The target was the ribonuclease P protein component from Bellilinea.

Target sequence: MKRKFRLRRSNDFKRVRQSGKSFTHPFVVLSVLSNEEGQLRIGITASKAVGSAVDRNRAKRRLRAVVDGLLPRMQAGWDVVLIARKPVLTADFEDLTQSVLELLTRAHVIVENGTRFDDRA

Starting nanobody, numbered sequentially along the chain: QVQLQESGGGLVQPGGSLRLSCAASGLTSSRALWSWYRQAPGKERELVATTSYYFEEPQYADSVKGRFTISRDNAKNTVSLQMNSLKPEDTAVYYCNLLRLARGGPVNYWGQGTQVTVSS

Computed backbone of the complex, before any changes:
Amino acid sequence: MKRKFRLRRSNDFKRVRQSGKSFTHPFVVLSVLSNEEGQLRIGITASKAVGSAVDRNRAKRRLRAVVDGLLPRMQAGWDVVLIARKPVLTADFEDLTQSVLELLTRAHVIVENGTRFDDRA
Amino acid sequence: QVQLQESGGGLVQPGGSLRLSCAASGLTSSRALWSWYRQAPGKERELVATTSYYFEEPQYADSVKGRFTISRDNAKNTVSLQMNSLKPEDTAVYYCNLLRLARGGPVNYWGQGTQVTVSS
């Protein structure tokens, strides 16, 4: 994930988790907070319940790969924190991606693509 | 090709009830985000309710909490919206939406909409 999209400070993670709106999923906890800088900034971490440092780093890498694939669909103006839960280690990658997509959509972070008429099958 | 077909709209008096239904054809996985949206004349489309396989519980717009209930039937690939205690402000075209990850990325599927009119 490019530097311009990173949420960099521990105080920023704390601020988003404490002041933002949170959405819980068996794989991931999502917290979002609008920002006045008009930027998209993303922090990824893992809960201690995931396990060892090796397991937590692997969980973070899996979530980063998911987020990298979804970046084109995410709109600016949000600070986003994703916290991996233990099932991230074994989840199928497509299921993990679908789950994060659903969370981001509920949080209004996903940019709508196309028109209503173009979206009809 | 996934296609959505909505039903159950109509005219109802204030305080009445309606049940909307949306059936998906061509859907091979229960892993999708189902939503109901509505659009009143002169207003922007708004989210009413969402559910999915992975949500702990459905999410609702504040204006419909306690009155509307979204439910899924994975075996029939349908979602329903039970609308109780209807008010004139609920008058709108209601749209079914399904969001899922496809080979080329996320895809939204939309129904054509069904009219709900709440009038005395």
């Amino acid at each position: 994930m490019k530097r311009k999209f990173r949420l960099r400070r521990s105080n920023d993670f704390k601020r988003v988790r404490q002041s933002g709106k949170s959405f819980t999923h068996p794989f991931v906890v999502l917290s979002v907070l609008s920002n006045e800088e008009g930027q998209l900034r993303i922090g990824i971490t893992a809960s201690k319940a995931v396990g060892s440092a090796v397991d937590r780093n692997r969980a973070k890498r899996r979530l980063r790969a998911v987020v990298d694939g979804l970046l084109p669909r995410m709109q600016a103006g949000w600070d986003v924190v994703l916290i991996a839960r233990k099932p991230v280690l074994t989840a199928d990658f497509e299921d993990l991606t679908q789950s994060v997509l659903e969370l981001l959509t509920r949080a209004h972070v996903i940019v709508e693509n196309g028109t209503r008429f173009d979206d009809r099958a | 090709q996934v296609q959505l077909q909505e039903s159950g709209g109509g005219l109802v008096q204030p305080g009445g009830s309606l049940r909307l239904s949306c059936a998906a054809s061509g859907l091979t996985s229960s892993r999708a985000l189902w939503s109901w949206y509505r659009q009143a004349p002169g207003k922007e489309r708004e989210l009413v309710a969402t559910t999915s396989y992975y949500f702990e519980e459905p999410q609702y717009a504040d204006s419909v909490k306690g009155r509307f209930t979204i439910s899924r039937d994975n075996a029939k690939n349908t979602v329903s919206l039970q609308m109780n205690s209807l008010k004139p402000e609920d008058t709108a075209v209601y749209y079914c939406n399904l969001l899922r990850l496809a080979r080329g990325g996320p895809v939204n599927y939309w129904g054509q909409g069904t009219q709900v009119t709440v009038s005395s």

Nothing here was measured; all structures and effects on binding were computed predictions.

## Candidate 1

With Q59D/R100Y, predicted binding suffered badly, and the starting design remained the parent. Binder Gln59 in CDR2 had hydrogen-bonded to target Arg106 and rested against it, while Arg100 in CDR3 only grazed target Gln98. An aspartate near an arginine looks attractive, but it is shorter than glutamine and may not have reached. No reliable complex emerged to separate the two mutations.

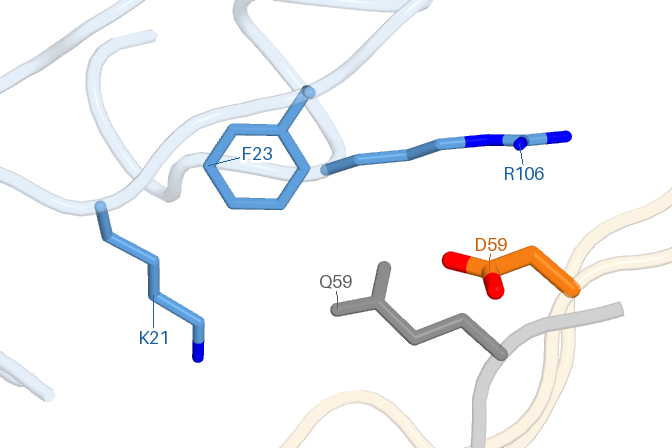
Q59D near target Lys21, Phe23 and Arg106, with the old side chain gray, the new one orange and target residues blue. These views use one predicted model apiece and draw its polar contacts as dashes; only those that persist from model to model count as bonds in the text.

## Candidate 2

Next came R31K/Y54F, and modelled binding improved, making this the parent. In CDR1, Lys31 preserved the salt bridge to target Asp95. In CDR2, Phe54 stayed against target His25 and Phe27 and added Asp95 and Gln98. Losing the hydroxyl may have let the ring settle closer to the helix, though either mutation could have contributed.

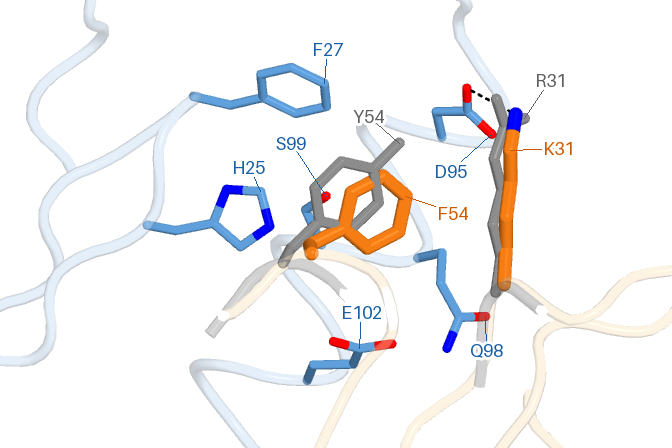
R31K/Y54F with target His25, Phe27, Asp95 and Gln98.

## Candidate 3

F55W/G105R was predicted to be roughly affinity-neutral and was not kept. Binder Phe55 had touched target His25, Leu103 and Arg106, whereas the bulkier tryptophan retained only Arg106. Arg105 in CDR3 brought a like charge near target Arg73. New contacts from binder Leu101 to target Gln98 and Leu101 may have offset these costs.

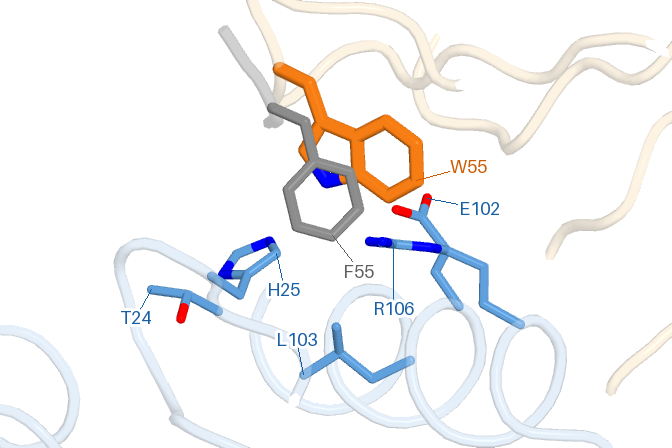
F55W with target His25, Leu103 and Arg106.

## Candidate 4

Once L33N/L101V was made, the modelled interaction was severely undermined, and the nanobody could not be placed with confidence. Leu33 in CDR1 had lain against target Glu102 and Thr105; Leu101 in CDR3 had touched target Thr97 and made a backbone hydrogen bond with Gln98. Making one leucine polar and shortening the other probably stripped nonpolar cover from this helix.

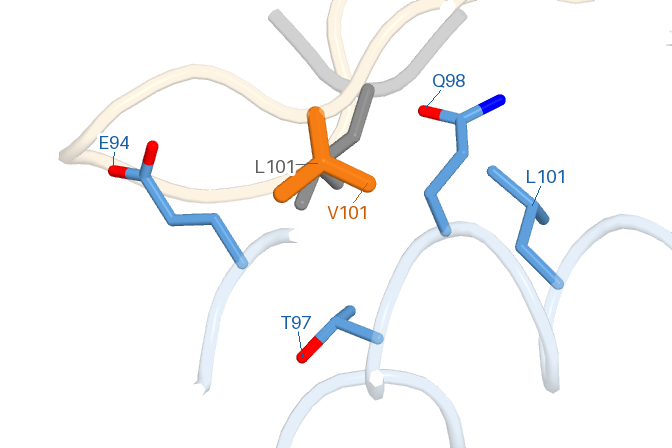
L101V with target Glu94, Thr97, Gln98 and Leu101.

## Candidate 5

As for L33N/T50K, predicted binding fell sharply, with no convincing binding mode. Binder Leu33 again gave way to a polar residue, and Thr50 in CDR2, which had brushed target Arg106, became a potentially repulsive lysine. The two losses cast suspicion on L33N, although it was never tested alone.

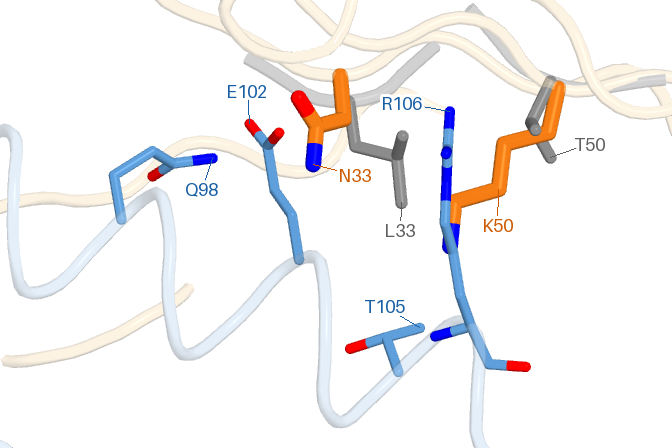
L33N/T50K laid onto the parent's pose, with target Glu102, Thr105 and Arg106.

## Candidate 6

The mutations here were Y53F/G104L/G105R, and computed binding improved, so all were carried forward. In CDR3, Leu104 traded the glycine's backbone hydrogen bond with target Arg73 for packing against Glu94, and binder Leu101 gained contact with target Gln98. Neither Phe53 nor Arg105 of the binder engaged the target consistently. The added packing was therefore a plausible, though unisolated, cause.

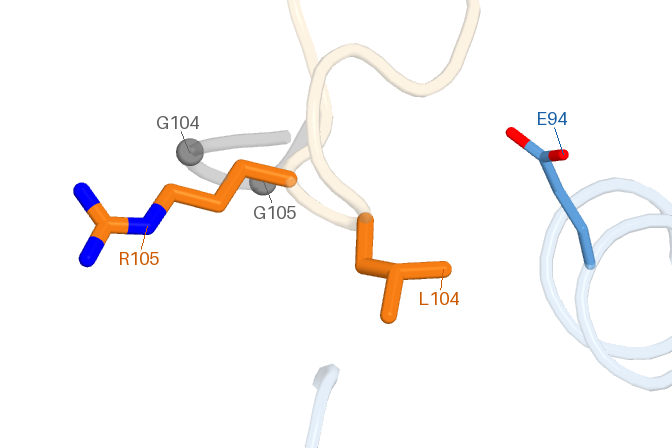
G104L/G105R near target Glu94, with the old binder laid onto the new pose.

## Candidate 7

F54H/P106I was strongly affinity-reducing in the prediction, leaving no dependable complex. Binder Phe54 had contacted target His25, Asp95 and Gln98. Pro106 in CDR3 had nestled among target Leu70, Arg73 and Leu101, with a backbone hydrogen bond to Arg73. Histidine is more polar than phenylalanine, and isoleucine lacks proline's backbone constraint, so either could have spoiled the fit.

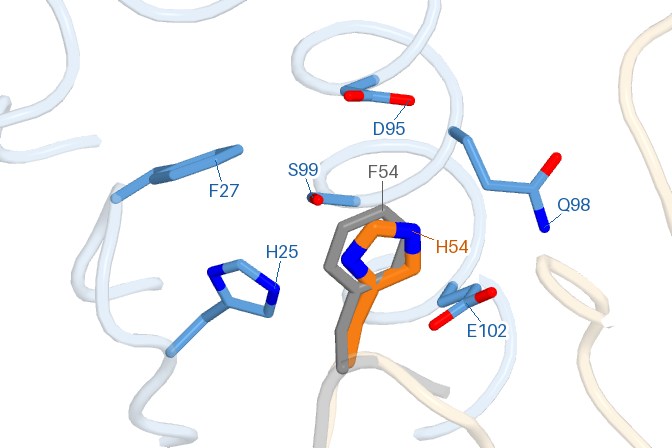
F54H with target His25, Asp95 and Gln98.

## Candidate 8

After L99F/L101I, the predicted interaction weakened, and the parent stood. In CDR3, Phe99 kept target Leu101 and reached Ile110, but gave up Thr105 and the backbone hydrogen bond with Gln98. Binder Ile101 retained the leucine's contacts, while binder Leu104 lost target Glu94. This suggested that the larger ring disturbed the loop's seating.

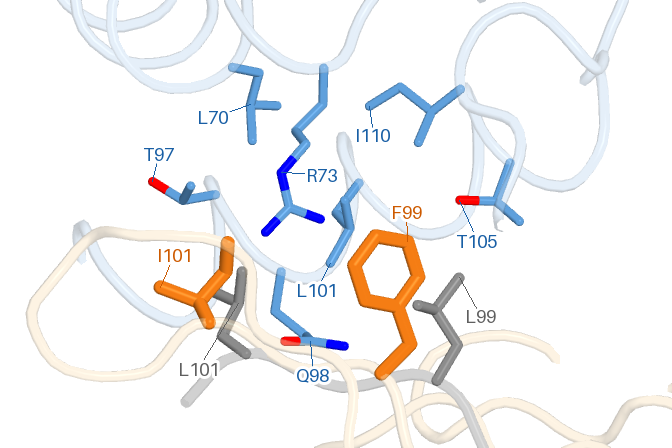
L99F/L101I with target Gln98, Leu101, Thr105 and Ile110.

## Candidate 9

With S52R/F54L/F55G, modelled binding suffered greatly, and no trustworthy arrangement was found. Binder Ser52 had hydrogen-bonded to target Glu102, while the two phenylalanines spanned target His25 and the helix from Asp95 to Arg106. Replacing a small residue with arginine while removing both rings probably dismantled the CDR2 contact surface.

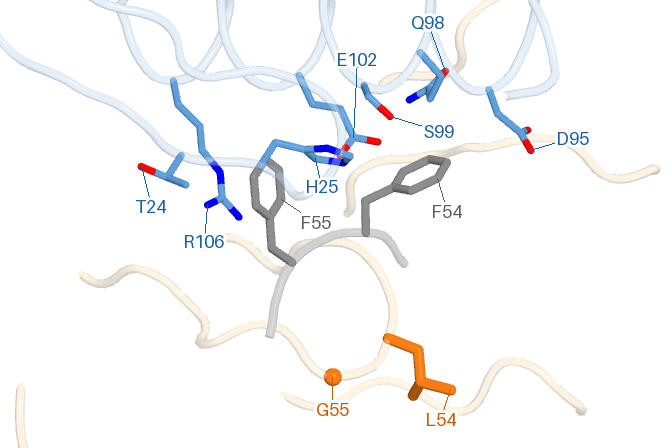
F54L/F55G laid onto the parent's pose, with target His25, Asp95, Glu102 and Arg106.

## Candidate 10

S52D/L101I/P106S followed, and predicted binding worsened steeply, leaving the nanobody's position uncertain. Binder Asp52 put a negative charge where serine had bonded to target Glu102, and Ser106 removed the proline ring from beside target Leu70 and Leu101. Both seemed likelier culprits than L101I, which had preserved its contacts in candidate 8.

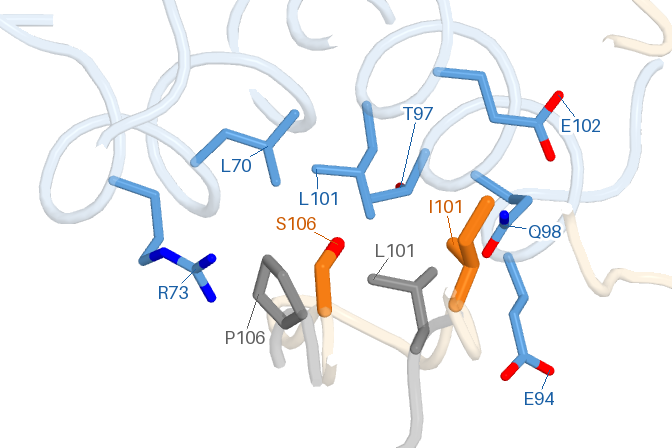
L101I/P106S laid onto the parent's pose, with target Leu70, Arg73, Gln98 and Leu101.

## Candidate 11

F55W/P106Q greatly reduced computed affinity and gave no credible complex. Tryptophan at binder position 55 had been tolerated in candidate 3, albeit on an earlier parent, which pointed toward P106Q. A flexible, polar glutamine would be a poor substitute for proline against target Leu70 and Leu101.

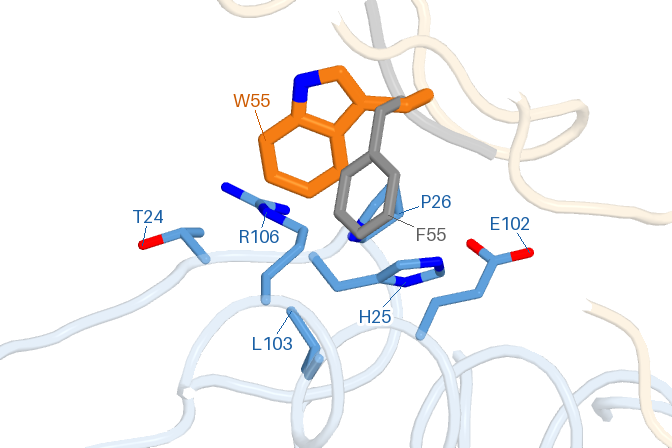
F55W with target His25, Glu102, Leu103 and Arg106.

## Candidate 12

Once L33I/N108D was made, the predicted interaction strengthened, and this became the parent. Binder Ile33 still lay against target Glu102 and Thr105 and added Leu101. In CDR3, Asn108 had scarcely met target Arg73, but aspartate formed a salt bridge with it and touched Asn113.

The nanobody also shifted. Its framework Tyr37 met target Glu112, and its Ser52 and Phe53 gained contacts with target Glu102. In exchange, binder Lys31 lost its packing against target Asp95, and binder Leu99 lost target Thr105 and its hydrogen bond with Gln98. Charge pairing and reseating may both have helped.

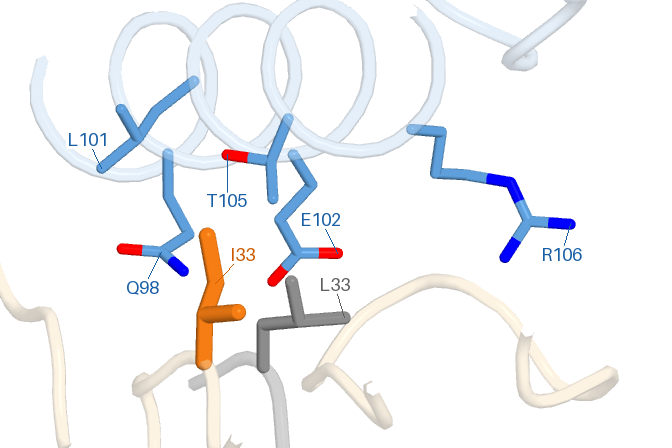
L33I with target Leu101, Glu102 and Thr105.

## Candidate 13

In the case of F55D/D108F, predicted binding suffered heavily. Binder Asp55 formed a salt bridge with target Arg106 but surrendered the ring's contacts with Thr24, His25, Glu102 and Leu103. Binder Phe108 lay against target Arg73, Val111 and Glu112, with no charge to pair. The nanobody moved, parting its Tyr37 and Arg45 from target Glu112 and breaking the backbone hydrogen bond between its Glu57 and target Arg106. The new contacts apparently could not repay these losses.

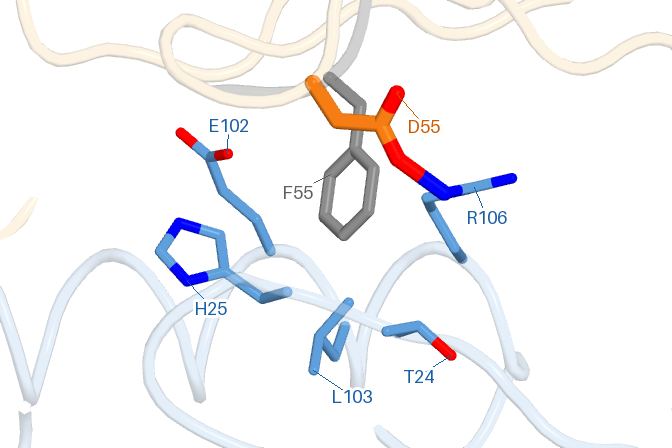
F55D with target Thr24, His25, Leu103 and Arg106.

## Candidate 14

Then came F53H/E57W/R105T, and modelled binding was far worse. Binder positions 53 and 57 kept their backbone hydrogen bonds with target Glu102 and Arg106, respectively, and position 105 still had no lasting contact. The binder shifted and its Phe54 left target Asp95, but the contacts did not explain so large a drop.

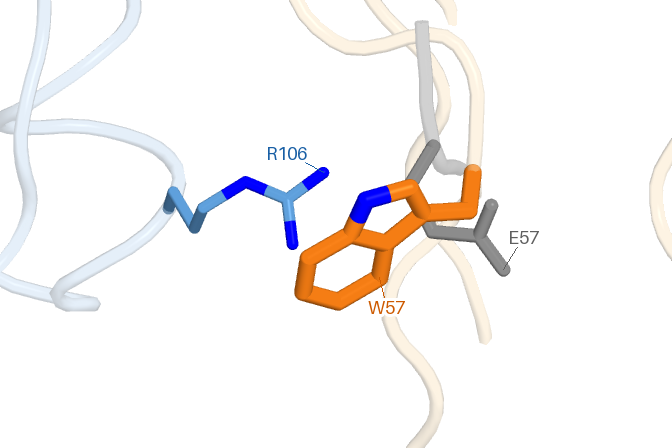
E57W beside target Arg106.

## Candidate 15

F53E/F55L/Y109R was predicted to cut affinity sharply, with no well-defined complex. Binder Glu53 introduced an acid near target Glu102, Leu55 replaced a broadly engaged ring, and Arg109 in CDR3 replaced a tyrosine that had rested on target Phe117. Repulsion and lost aromatic packing were both plausible causes.

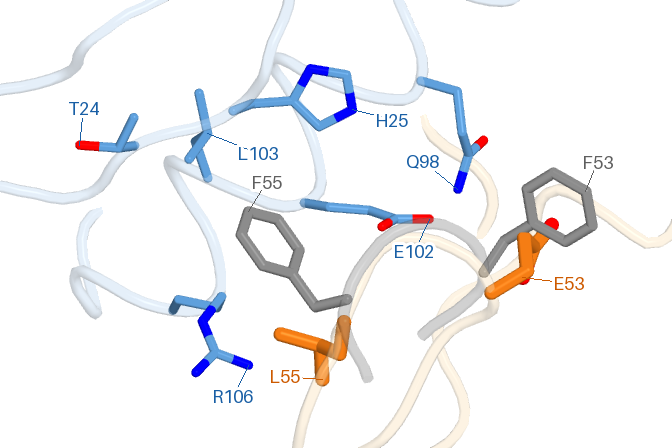
F53E/F55L laid onto the parent's pose, with target His25, Glu102 and Arg106.

## Candidate 16

With A32V/A102V in place, the computed interaction strengthened, and both mutations were kept. Val32 in CDR1 only skimmed target Gln98 and Glu102, as alanine had, and Val102 in CDR3 made no persistent contact. Binder Ser52 even lost its hydrogen bond to target Glu102. The contacts did not account for the gain; the branched side chains may have steadied the loops.

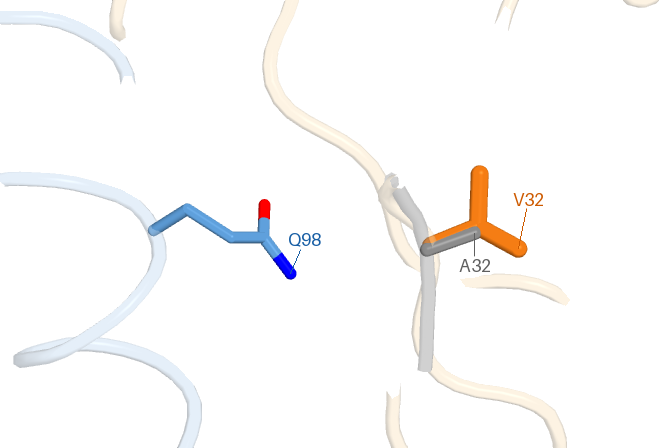
A32V near target Gln98.

## Candidate 17

As for S52A/E56P, predicted binding was essentially unaffected, and the parent was retained. Binder Ala52 sat against target Glu102 as serine had, suggesting that the hydroxyl was by then dispensable. Position 56 in CDR2 had no regular partner on the target as either glutamate or proline.

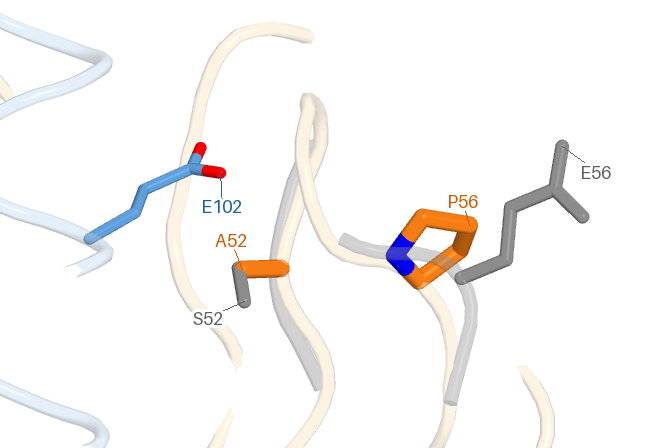
S52A/E56P near target Glu102.

## What the predictions favored

Candidate 16 was the best design, predicted to bind far better than the start, with a confidently modelled interface. It carried R31K/A32V/L33I/Y53F/Y54F/A102V/G104L/G105R/N108D.

Final sequence: QVQLQESGGGLVQPGGSLRLSCAASGLTSSKVIWSWYRQAPGKERELVATTSFFFEEPQYADSVKGRFTISRDNAKNTVSLQMNSLKPEDTAVYYCNLLRLVRLRPVDYWGQGTQVTVSS

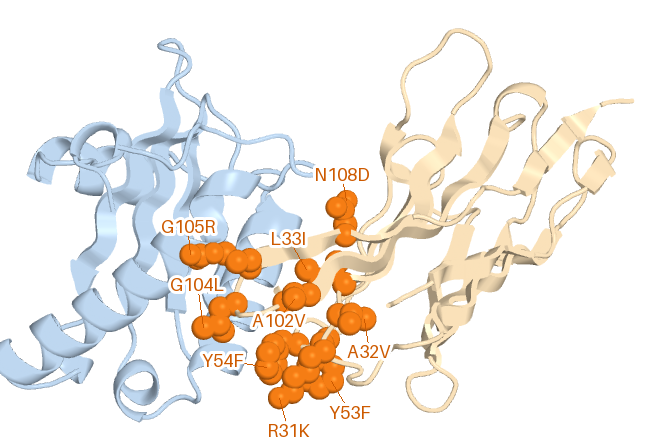
The final complex, with the target pale blue, the binder pale orange and side chains that differ from the start as orange spheres.

The predictions favored nonpolar cover along the target helix from Phe93 to Arg106. On the binder, that meant aliphatic side chains at 33, 99, 101 and 104, phenylalanines at 54 and 55, and proline at 106 against target Leu70, Arg73 and Leu101. Complementary charges ringed this core: binder Lys31 met target Asp95, binder Asp108 met target Arg73, and framework Arg45 met target Glu112. A small residue suited binder position 52, and glutamine at 59 supplied a hydrogen bond to target Arg106.

The predictions disfavored candidates with polar replacements at binder positions 33, 54 or 55, a charge at 52, an aromatic ring at 99, or any of the replacements tried for Pro106. Because mutations always came in groups, these preferences for individual positions remained inferences.